A helix crowded with tyrosines and phenylalanines poses an awkward chemical problem. A partner has to cover broad, oily rings while also accommodating the hydroxyl groups, charges and exposed backbone around them. The target here, a PB1 domain-containing protein from the grasses (Poaceae), offered such a helix beside a patch of strands, and its partner was a 92-residue helical minibinder. All structures and binding changes came from computer predictions of each variant's interface, and none was measured.

Target sequence: MADGAIVVAICQYGGEFTSGPSGNLIYRGGEAHAVDVTHDSSLESFKDELSKVFHVDVTDMSLKYFLPNNMKTLITISCDRDLQRMVGFTANAAHVDVFLISRQENRYILFYLFFCV

Starting binder: QSLAEELLKMMIEKLEELLEKIESGDSPSSKFAELVRRMIKIAKAHSAEEVADPLMDAMEPFITKYDDEGGKKAAEEIFEKRAERFVDRFAQ

Structure prediction before any mutation:
């Protein structure tokens, strides 16, 4: 029924997360590239395309997105199934923002979320 | 304000809370209290760029869940060793 959905991933790299007024995470700066994702997309092929469009090695980067209609929940994409879930969650949306996060920045995010009430 | 700067502020506040608890208790661990005191002084004297990562390394045991008293005790021992390393690194 929803097999064949195409979601446009607005992939963002080179910026940084900051704290917003309510303690939420806000991404600022960087550059963005649009990449099509489907239920048949593999994480490996997705990362390969991201490496090409951003001219960086994304192998060790963390990929994260916010749930639609819930800009407080940041979800990690660490396997093909995670990517498939993203497509499913966002099938009715025009696009989804996907953040390419360095190992260093990811560590800041995890600690921030632990300390944030 | 960057996440590193916000984290440094939050970590200092956590250490100050820990120090107050130690100093108001009936078991004075003067070595442990002195380590925490030195950590706070160092953290306040440096920029987040210089000190946030090393301080996060030292405070990692505080964000680790433990299931029993043995896990809690092990985490405290790890923290103390990392705190000594942190203070030694910045003791110049």
């Amino acid at each position: 029924m929803a097999d064949g959905a195409i979601v446009v991933a607005i992939c963002q790299y080179g910026g940084e997360f900051t704290s917003g007024p309510s303690g939420n995470l806000i991404y600022r700066g960087g550059e963005a590239h649009a990449v099509d994702v489907t239920h048949d997309s593999s994480l490996e092929s997705f990362k390969d395309e991201l490496s090409k469009v951003f001219h960086v090695d994304v192998t060790d980067m963390s990929l994260k997105y916010f749930l639609p209609n819930n800009m407080k929940t940041l979800i990690t994409i660490s396997c093909d199934r995670d990517l498939q879930r993203m497509v499913g969650f966002t099938a009715n949306a025009a696009h989804v923002d996907v953040f390419l996060i360095s190992r260093q920045e990811n560590r800041y995010i995890l600690f921030y979320l632990f300390f944030c009430v | 304000q960057s996440l590193a700067e916000e984290l440094l502020k939050m970590m200092i506040e956590k250490l100050e809370e820990l120090l107050e608890k130690i100093e108001s208790g009936d078991s004075p661990s003067s070595k442990f209290a002195e380590l925490v005191r030195r950590m706070i002084k160092i953290a306040k004297a440096h920029s987040a760029e210089e000190v946030a990562d090393p301080l996060m390394d030292a405070m990692e045991p505080f964000i680790t869940k433990y299931d029993d008293e043995g896990g809690k005790k092990a985490a405290e021992e790890i923290f103390e060793k990392r705190a000594e390393r942190f203070v030694d690194r910045f003791a110049q």

The site comprised the target's helical stretch from Q104 to C116 and its strand residues F17, T18, S19 and L25. The binder faced it with its first and third helices. Every edit was made to the binder, and each trial was compared with the baseline, the best design up to that point.

Trial 1 combined E6→N and L7→M in the first helix. E6 had rested against the target's Y112, and L7 against Y108, F111 and Y112. The variant scored far below the baseline, and the prediction gave no reliable arrangement of the two chains. Asparagine is a poor helix former and methionine lacks leucine's branched shape, so either could have loosened the fit.

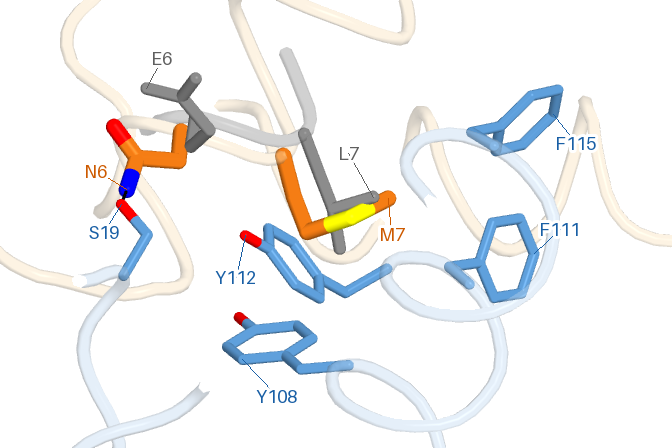
L7→M and E6→N near the target's Y108, F111 and Y112, with old side chains gray, new ones orange and target residues blue. Only one of the repeated predictions is pictured each time, with dashes for its possible hydrogen bonds; the discussion ignores those that don't recur across predictions.

In trial 2, L7→M was paired with L3→V. L3 had bridged both parts of the target site, touching F17, T18 and L25 in the strands and Y108, I109 and Y112 in the helix. Predicted affinity decreased sharply, and the binder's placement was uncertain. Valine may have been too short for that bridge, although the edit shared with trial 1 was also suspect.

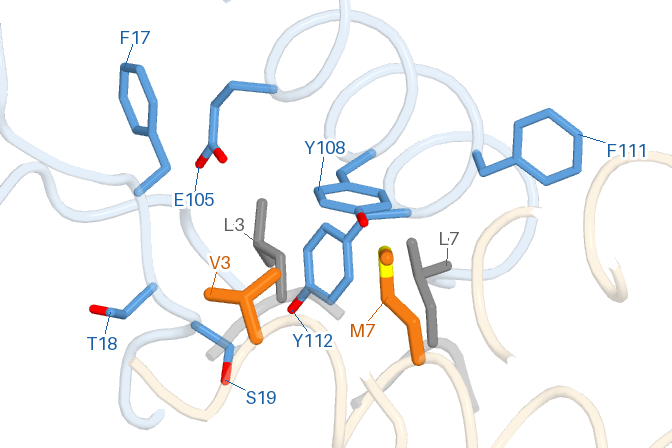
L3→V and L7→M, overlaid on the baseline pose, near the target's F17, Y108 and Y112.

Trial 3 made M11→A and D53→S. M11 had touched the target's F115, while D53, in the third helix, had hydrogen-bonded to Q104 and Y108. The design came out far behind in the prediction, without a dependable docking geometry. Shortening both side chains plausibly cost nonpolar cover at one end of the site and hydrogen bonds at the other.

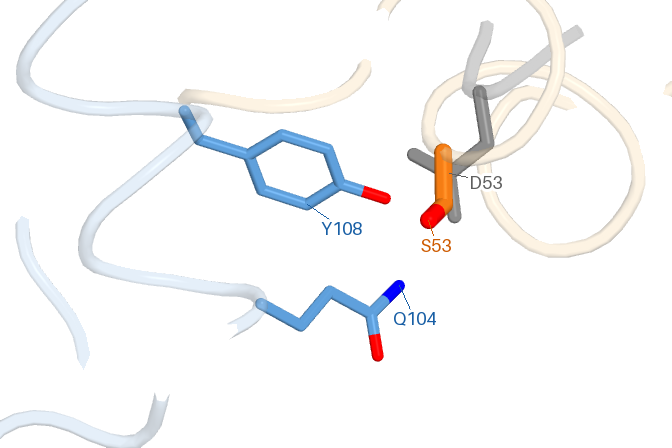
D53→S beside the target's Q104 and Y108.

Trial 4 introduced M56→R and E60→R. M56 had lain across the target's R107, Y108 and F111, and E60 against F111. The modelled interaction got much weaker, and no trustworthy complex emerged. Two new positive charges near the target's R107 would be expected to repel it.

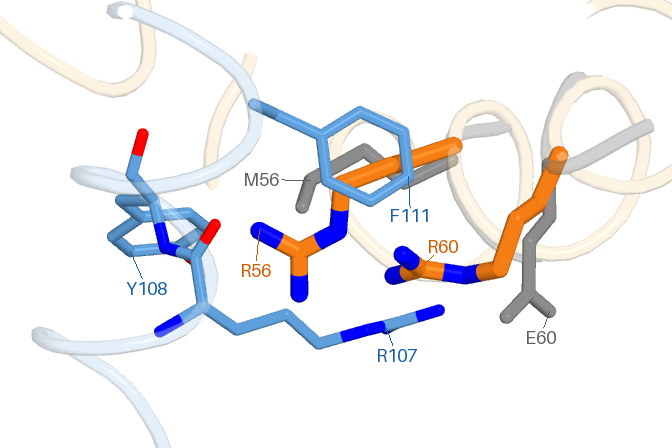
M56→R and E60→R, overlaid on the baseline pose, with the target's R107, Y108 and F111.

Trial 5 tested A52→L and I63→L, both in the third helix. A52 had made no consistent contact, and I63 had touched the target's F111 and F114. This variant outperformed the baseline in silico and replaced it, so both edits were carried forward. L52 now reached Y108, and L63 added F115 to its partners. Elsewhere, the binder's M11 gained F111 while L7 lost Y112. Fuller coverage of the rings was the likely benefit, though neither edit could be credited alone.

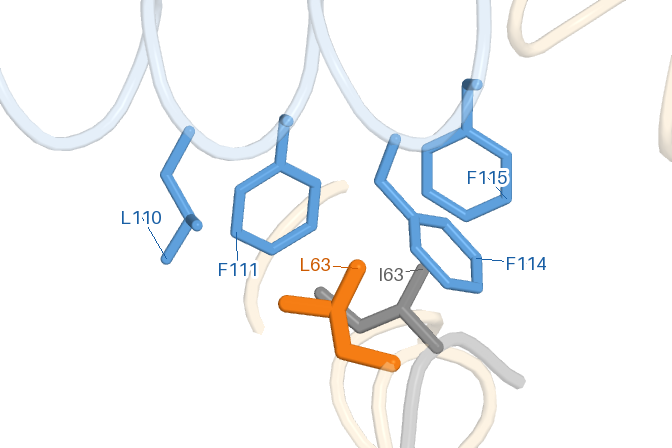
I63→L among the target's F111, F114 and F115.

Trial 6 made L7→R and L63→E. L7 had been touching the target's Y108 and F111, and L63 its F111, F114 and F115. The result scored far below the baseline, with the binding mode unresolved. Burying a charge against rings means stripping away its water with little compensation, a probable penalty at both positions.

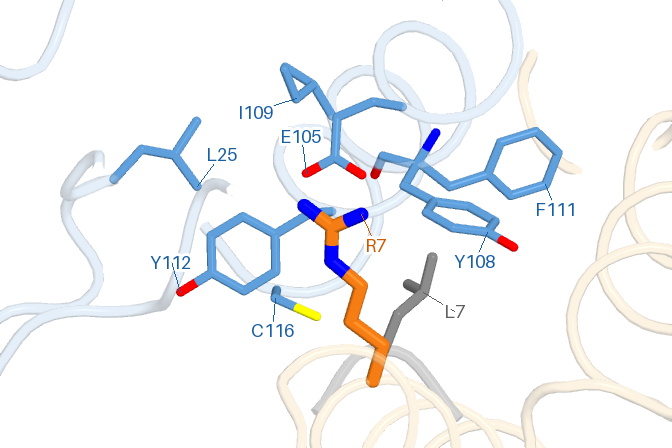
L7→R, overlaid on the baseline pose, near the target's Y108, F111 and Y112.

Trial 7 brought in L3→W and M56→W. L3 had nestled among the target's F17, L25, Y108, I109 and Y112, and M56 had covered R107, Y108 and F111. The design underperformed heavily in silico and could not be placed with confidence. Tryptophan is largely nonpolar, but its rigid double ring may have been too bulky for one or both spaces.

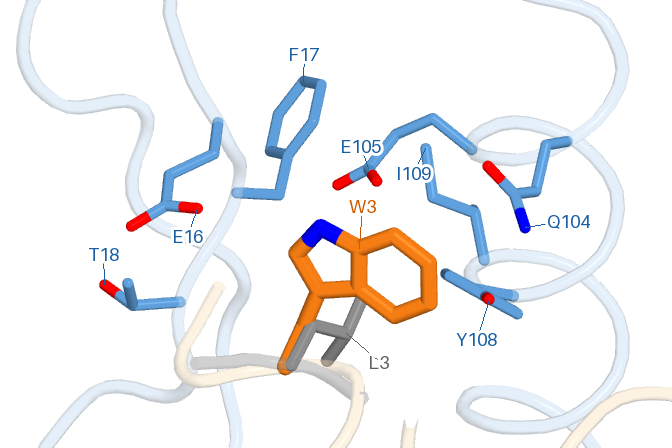
L3→W, overlaid on the baseline pose, near the target's F17, Y108 and I109.

In trial 8 the edits were E6→A and L7→G. E6 had only grazed the target's S19 and Y112, while L7 had leaned on Y108 and F111. Predicted affinity decreased. A6 settled against Y112, but G7 had no lasting contact, and the binder's E60 lost F111. Glycine was the likelier culprit, since it removes the side chain and tends to destabilize a helix.

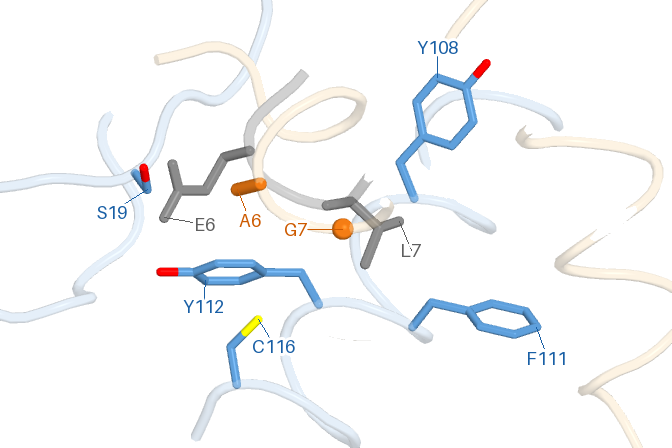
L7→G and E6→A facing the target's Y108, F111 and Y112.

Trial 9 joined E6→D, at that light contact with the target's S19 and Y112, to L52→F, where leucine had met Y108. The modelled interaction became far weaker, and the chains found no convincing fit. Aspartate suits helices less well than glutamate, and phenylalanine may have crowded Y108.

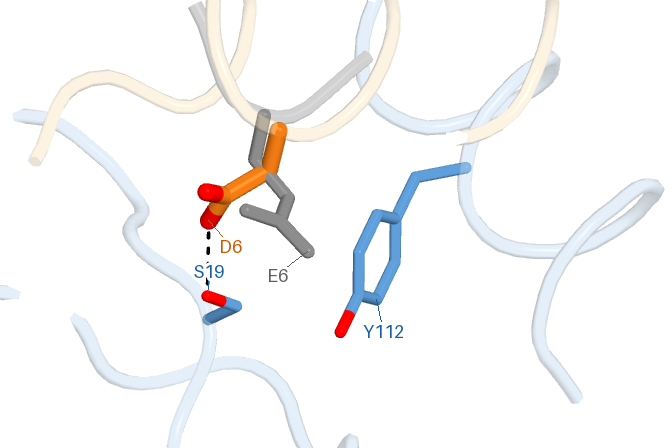
E6→D near the target's S19 and Y112.

Trial 10 combined L3→V with L52→M, altering the leucine between the target's strands and helix and the leucine on its Y108. It came out far behind in the prediction. M52 still touched Y108, but V3 touched only T18 and Y112, giving up F17, L25, Y108 and I109. The binder also lost D53's hydrogen bond to Y108 and E60's contact with F111. The shorter valine apparently left its space underfilled, though methionine may have contributed.

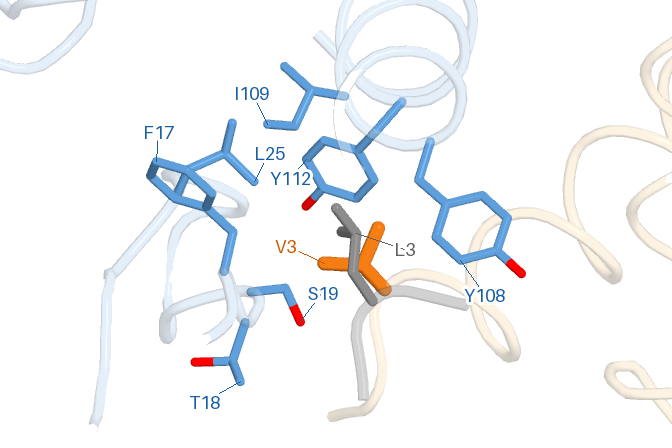
L3→V with the target's F17, T18, Y108 and Y112.

Trial 11 made L7→F and K14→M. L7 had contacted the target's Y108 and F111, and K14 had lain against F115. The variant scored far below the baseline, leaving no credible pose to inspect. Since every replacement at position 7 had appeared in a losing design, a need for leucine's particular shape seemed plausible, although none was tested alone.

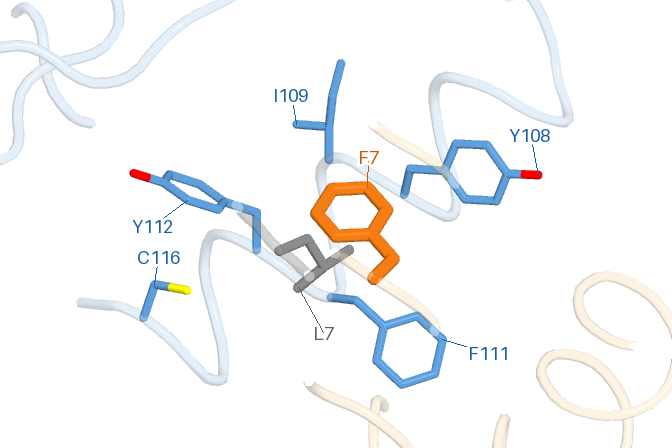
L7→F among the target's Y108, F111 and Y112.

Trial 12 tried D57→L and F62→W. D57 had formed a salt bridge with the target's R107, and F62 had touched F115. Predicted affinity was essentially unchanged, and the baseline stayed. Neither new side chain held a contact. The binder's D53 took over the salt bridge, E6 hydrogen-bonded to the backbone of S19, and L7 traded F111 for Y112, while K14 lost F115 and M56 lost R107. Gains and losses seemingly cancelled, suggesting that R107 could accept a different acidic partner.

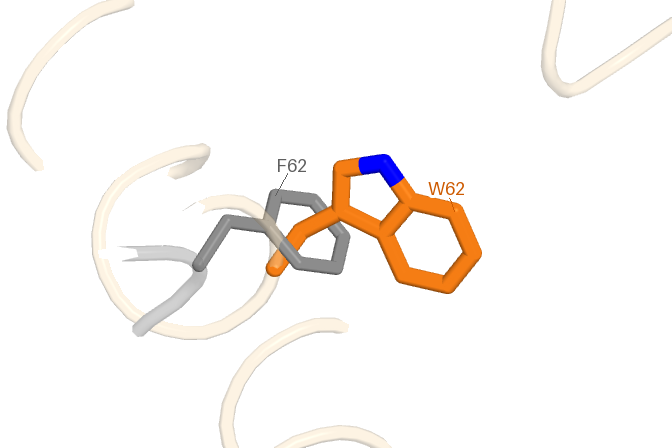
F62→W, with the earlier binder overlaid on the new pose and no target residue close enough to draw.

Trial 13 paired L52→K with M56→W. Both original residues had touched the target's Y108, and M56 had also reached R107 and F111. The modelled interaction weakened greatly, with no well-defined complex. Lysine brought a positive charge near R107, and tryptophan, as in trial 7, may not have fitted where flexible methionine had.

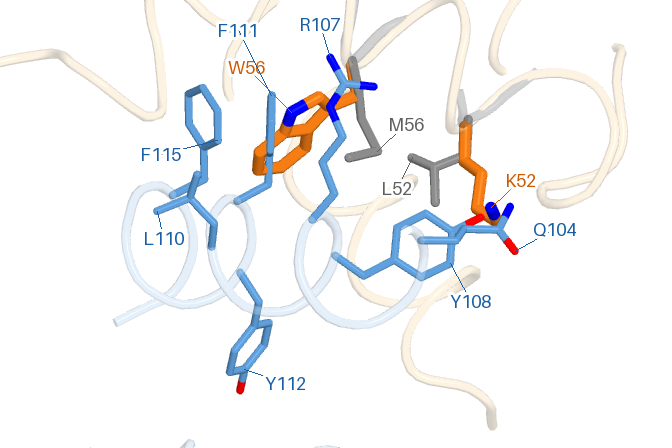
M56→W and L52→K, overlaid on the baseline pose, near the target's R107, Y108 and F111.

Trial 14 combined L3→V, at the junction of the target's strands and helix, with K14→I, beside its F115. The design underperformed in silico. I14 kept F115, and the binder's Q1 gained a backbone hydrogen bond with S19. V3 touched F17, T18, Y108 and Y112 but missed L25 and I109. Valine had now lost ground with three different companion edits, which pointed toward a need for leucine's reach.

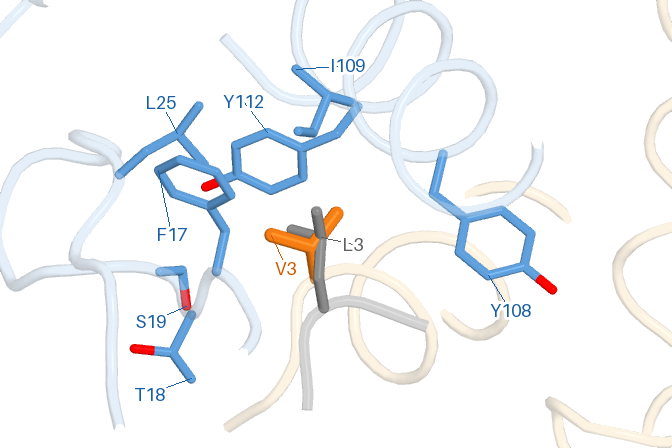
L3→V with the target's F17, L25, Y108 and I109.

Trial 15 made L52→Y and E60→D. L52 had rested on the target's Y108, while E60 had touched F111 and formed a salt bridge with R107. Predicted affinity fell steeply, and the binder's position was in doubt. Aspartate kept the charge but perhaps lacked the length for both jobs, and tyrosine, like phenylalanine earlier, may have been too large at position 52.

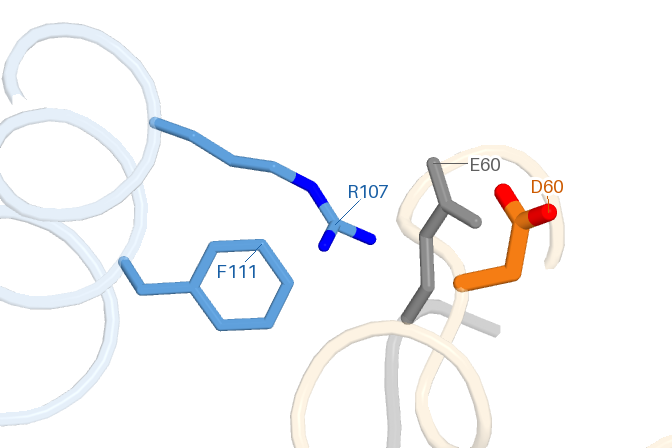
E60→D, overlaid on the baseline pose, beside the target's R107 and F111.

Trial 16 tested E6→A and L63→M. E6 had brushed the target's S19 and Y112, and L63 had sat against F111, F114 and F115. The variant came out ahead in the prediction and became the baseline, with both edits retained. The new residues kept the same partners, and the binder's L7 regained Y112, so the contacts explained little. Alanine may have steadied the helix, or methionine may have adapted better to the rings. The result also strengthened the case against glycine in trial 8.

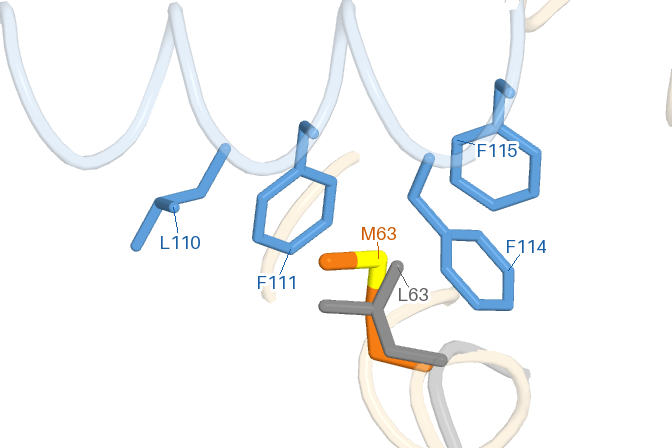
L63→M among the target's F111, F114 and F115.

Trial 17 introduced S2→A and L3→A. S2, in a loop, had skimmed the target's F17 and T18. L3 had touched F17, Y108, I109 and Y112 and made a backbone hydrogen bond with F17. The design scored far below the baseline. A2 lost contact, and A3 touched only T18 and Y108, with a backbone hydrogen bond to the latter. The binder's L7 now reached F115 and C116, while L52 left Y108 and D53 lost its bond to Q104. Without the leucine anchor, the binder had apparently slid along the target.

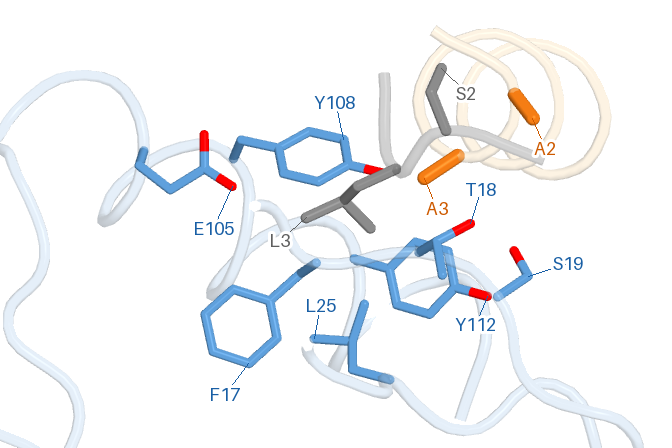
L3→A and S2→A near the target's F17, T18 and Y108.

Trial 18 made M10→V and K14→R. M10 had touched the target's F115 and C116, and K14 its F115. The modelled interaction got stronger, and both edits were kept. V10 retained only F115, while R14 lay against that ring and hydrogen-bonded to the same residue's backbone. The binder's M11, M59 and F62 also gained F115, although D53 lost its bond to Q104. The smaller valine may have let neighbours close in while arginine secured the end of the target helix, but their contributions were not separated.

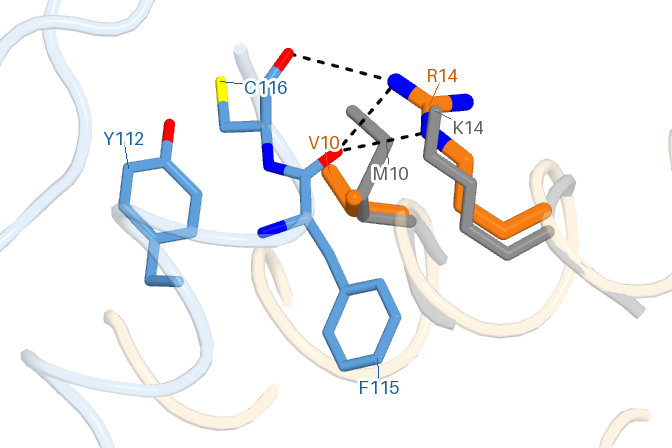
M10→V and K14→R near the target's Y112, F115 and C116.

That design was the best overall, scoring far above the start with a confidently predicted interface. It differed by E6→A, M10→V, K14→R, A52→L and I63→M.

Final binder: QSLAEALLKVMIERLEELLEKIESGDSPSSKFAELVRRMIKIAKAHSAEEVLDPLMDAMEPFMTKYDDEGGKKAAEEIFEKRAERFVDRFAQ

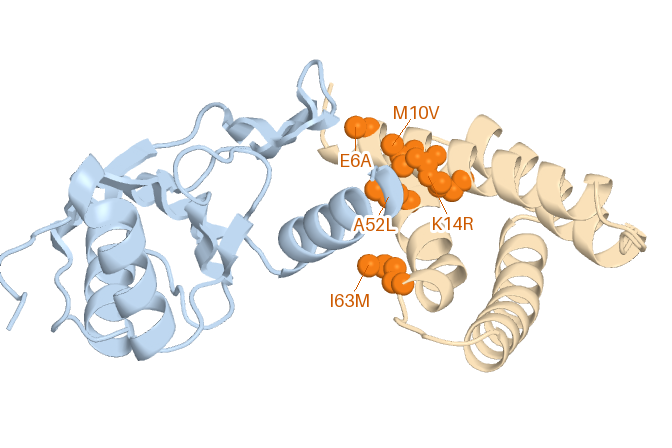
The final complex, with the target pale blue, the binder pale orange and side chains changed from the start as orange spheres.

Taken together, the predictions favored flexible or branched nonpolar side chains fitted around the target's Y108, F111, Y112 and F115. On the binder, that meant leucine at 3 to link the target's strands and helix, leucine at 7 and 52 against Y108, and methionine at 56 and 63 on either side of F111. Around F115, they favored valine at 10 together with arginine at 14, supported by M11, M59 and F62. Alanine sufficed at 6.

At the polar edge, the preferred models kept the binder's D53 bonded to the target's Y108 and an acidic partner for R107, though that partner did not have to be D57. Because edits came in pairs, each single-position preference remained an inference. The predictions argued against shrinking binder positions 3 or 7, putting aromatic rings at 3, 7, 52 or 56, burying charges at 7 or 63, and placing positive side chains near the target's R107.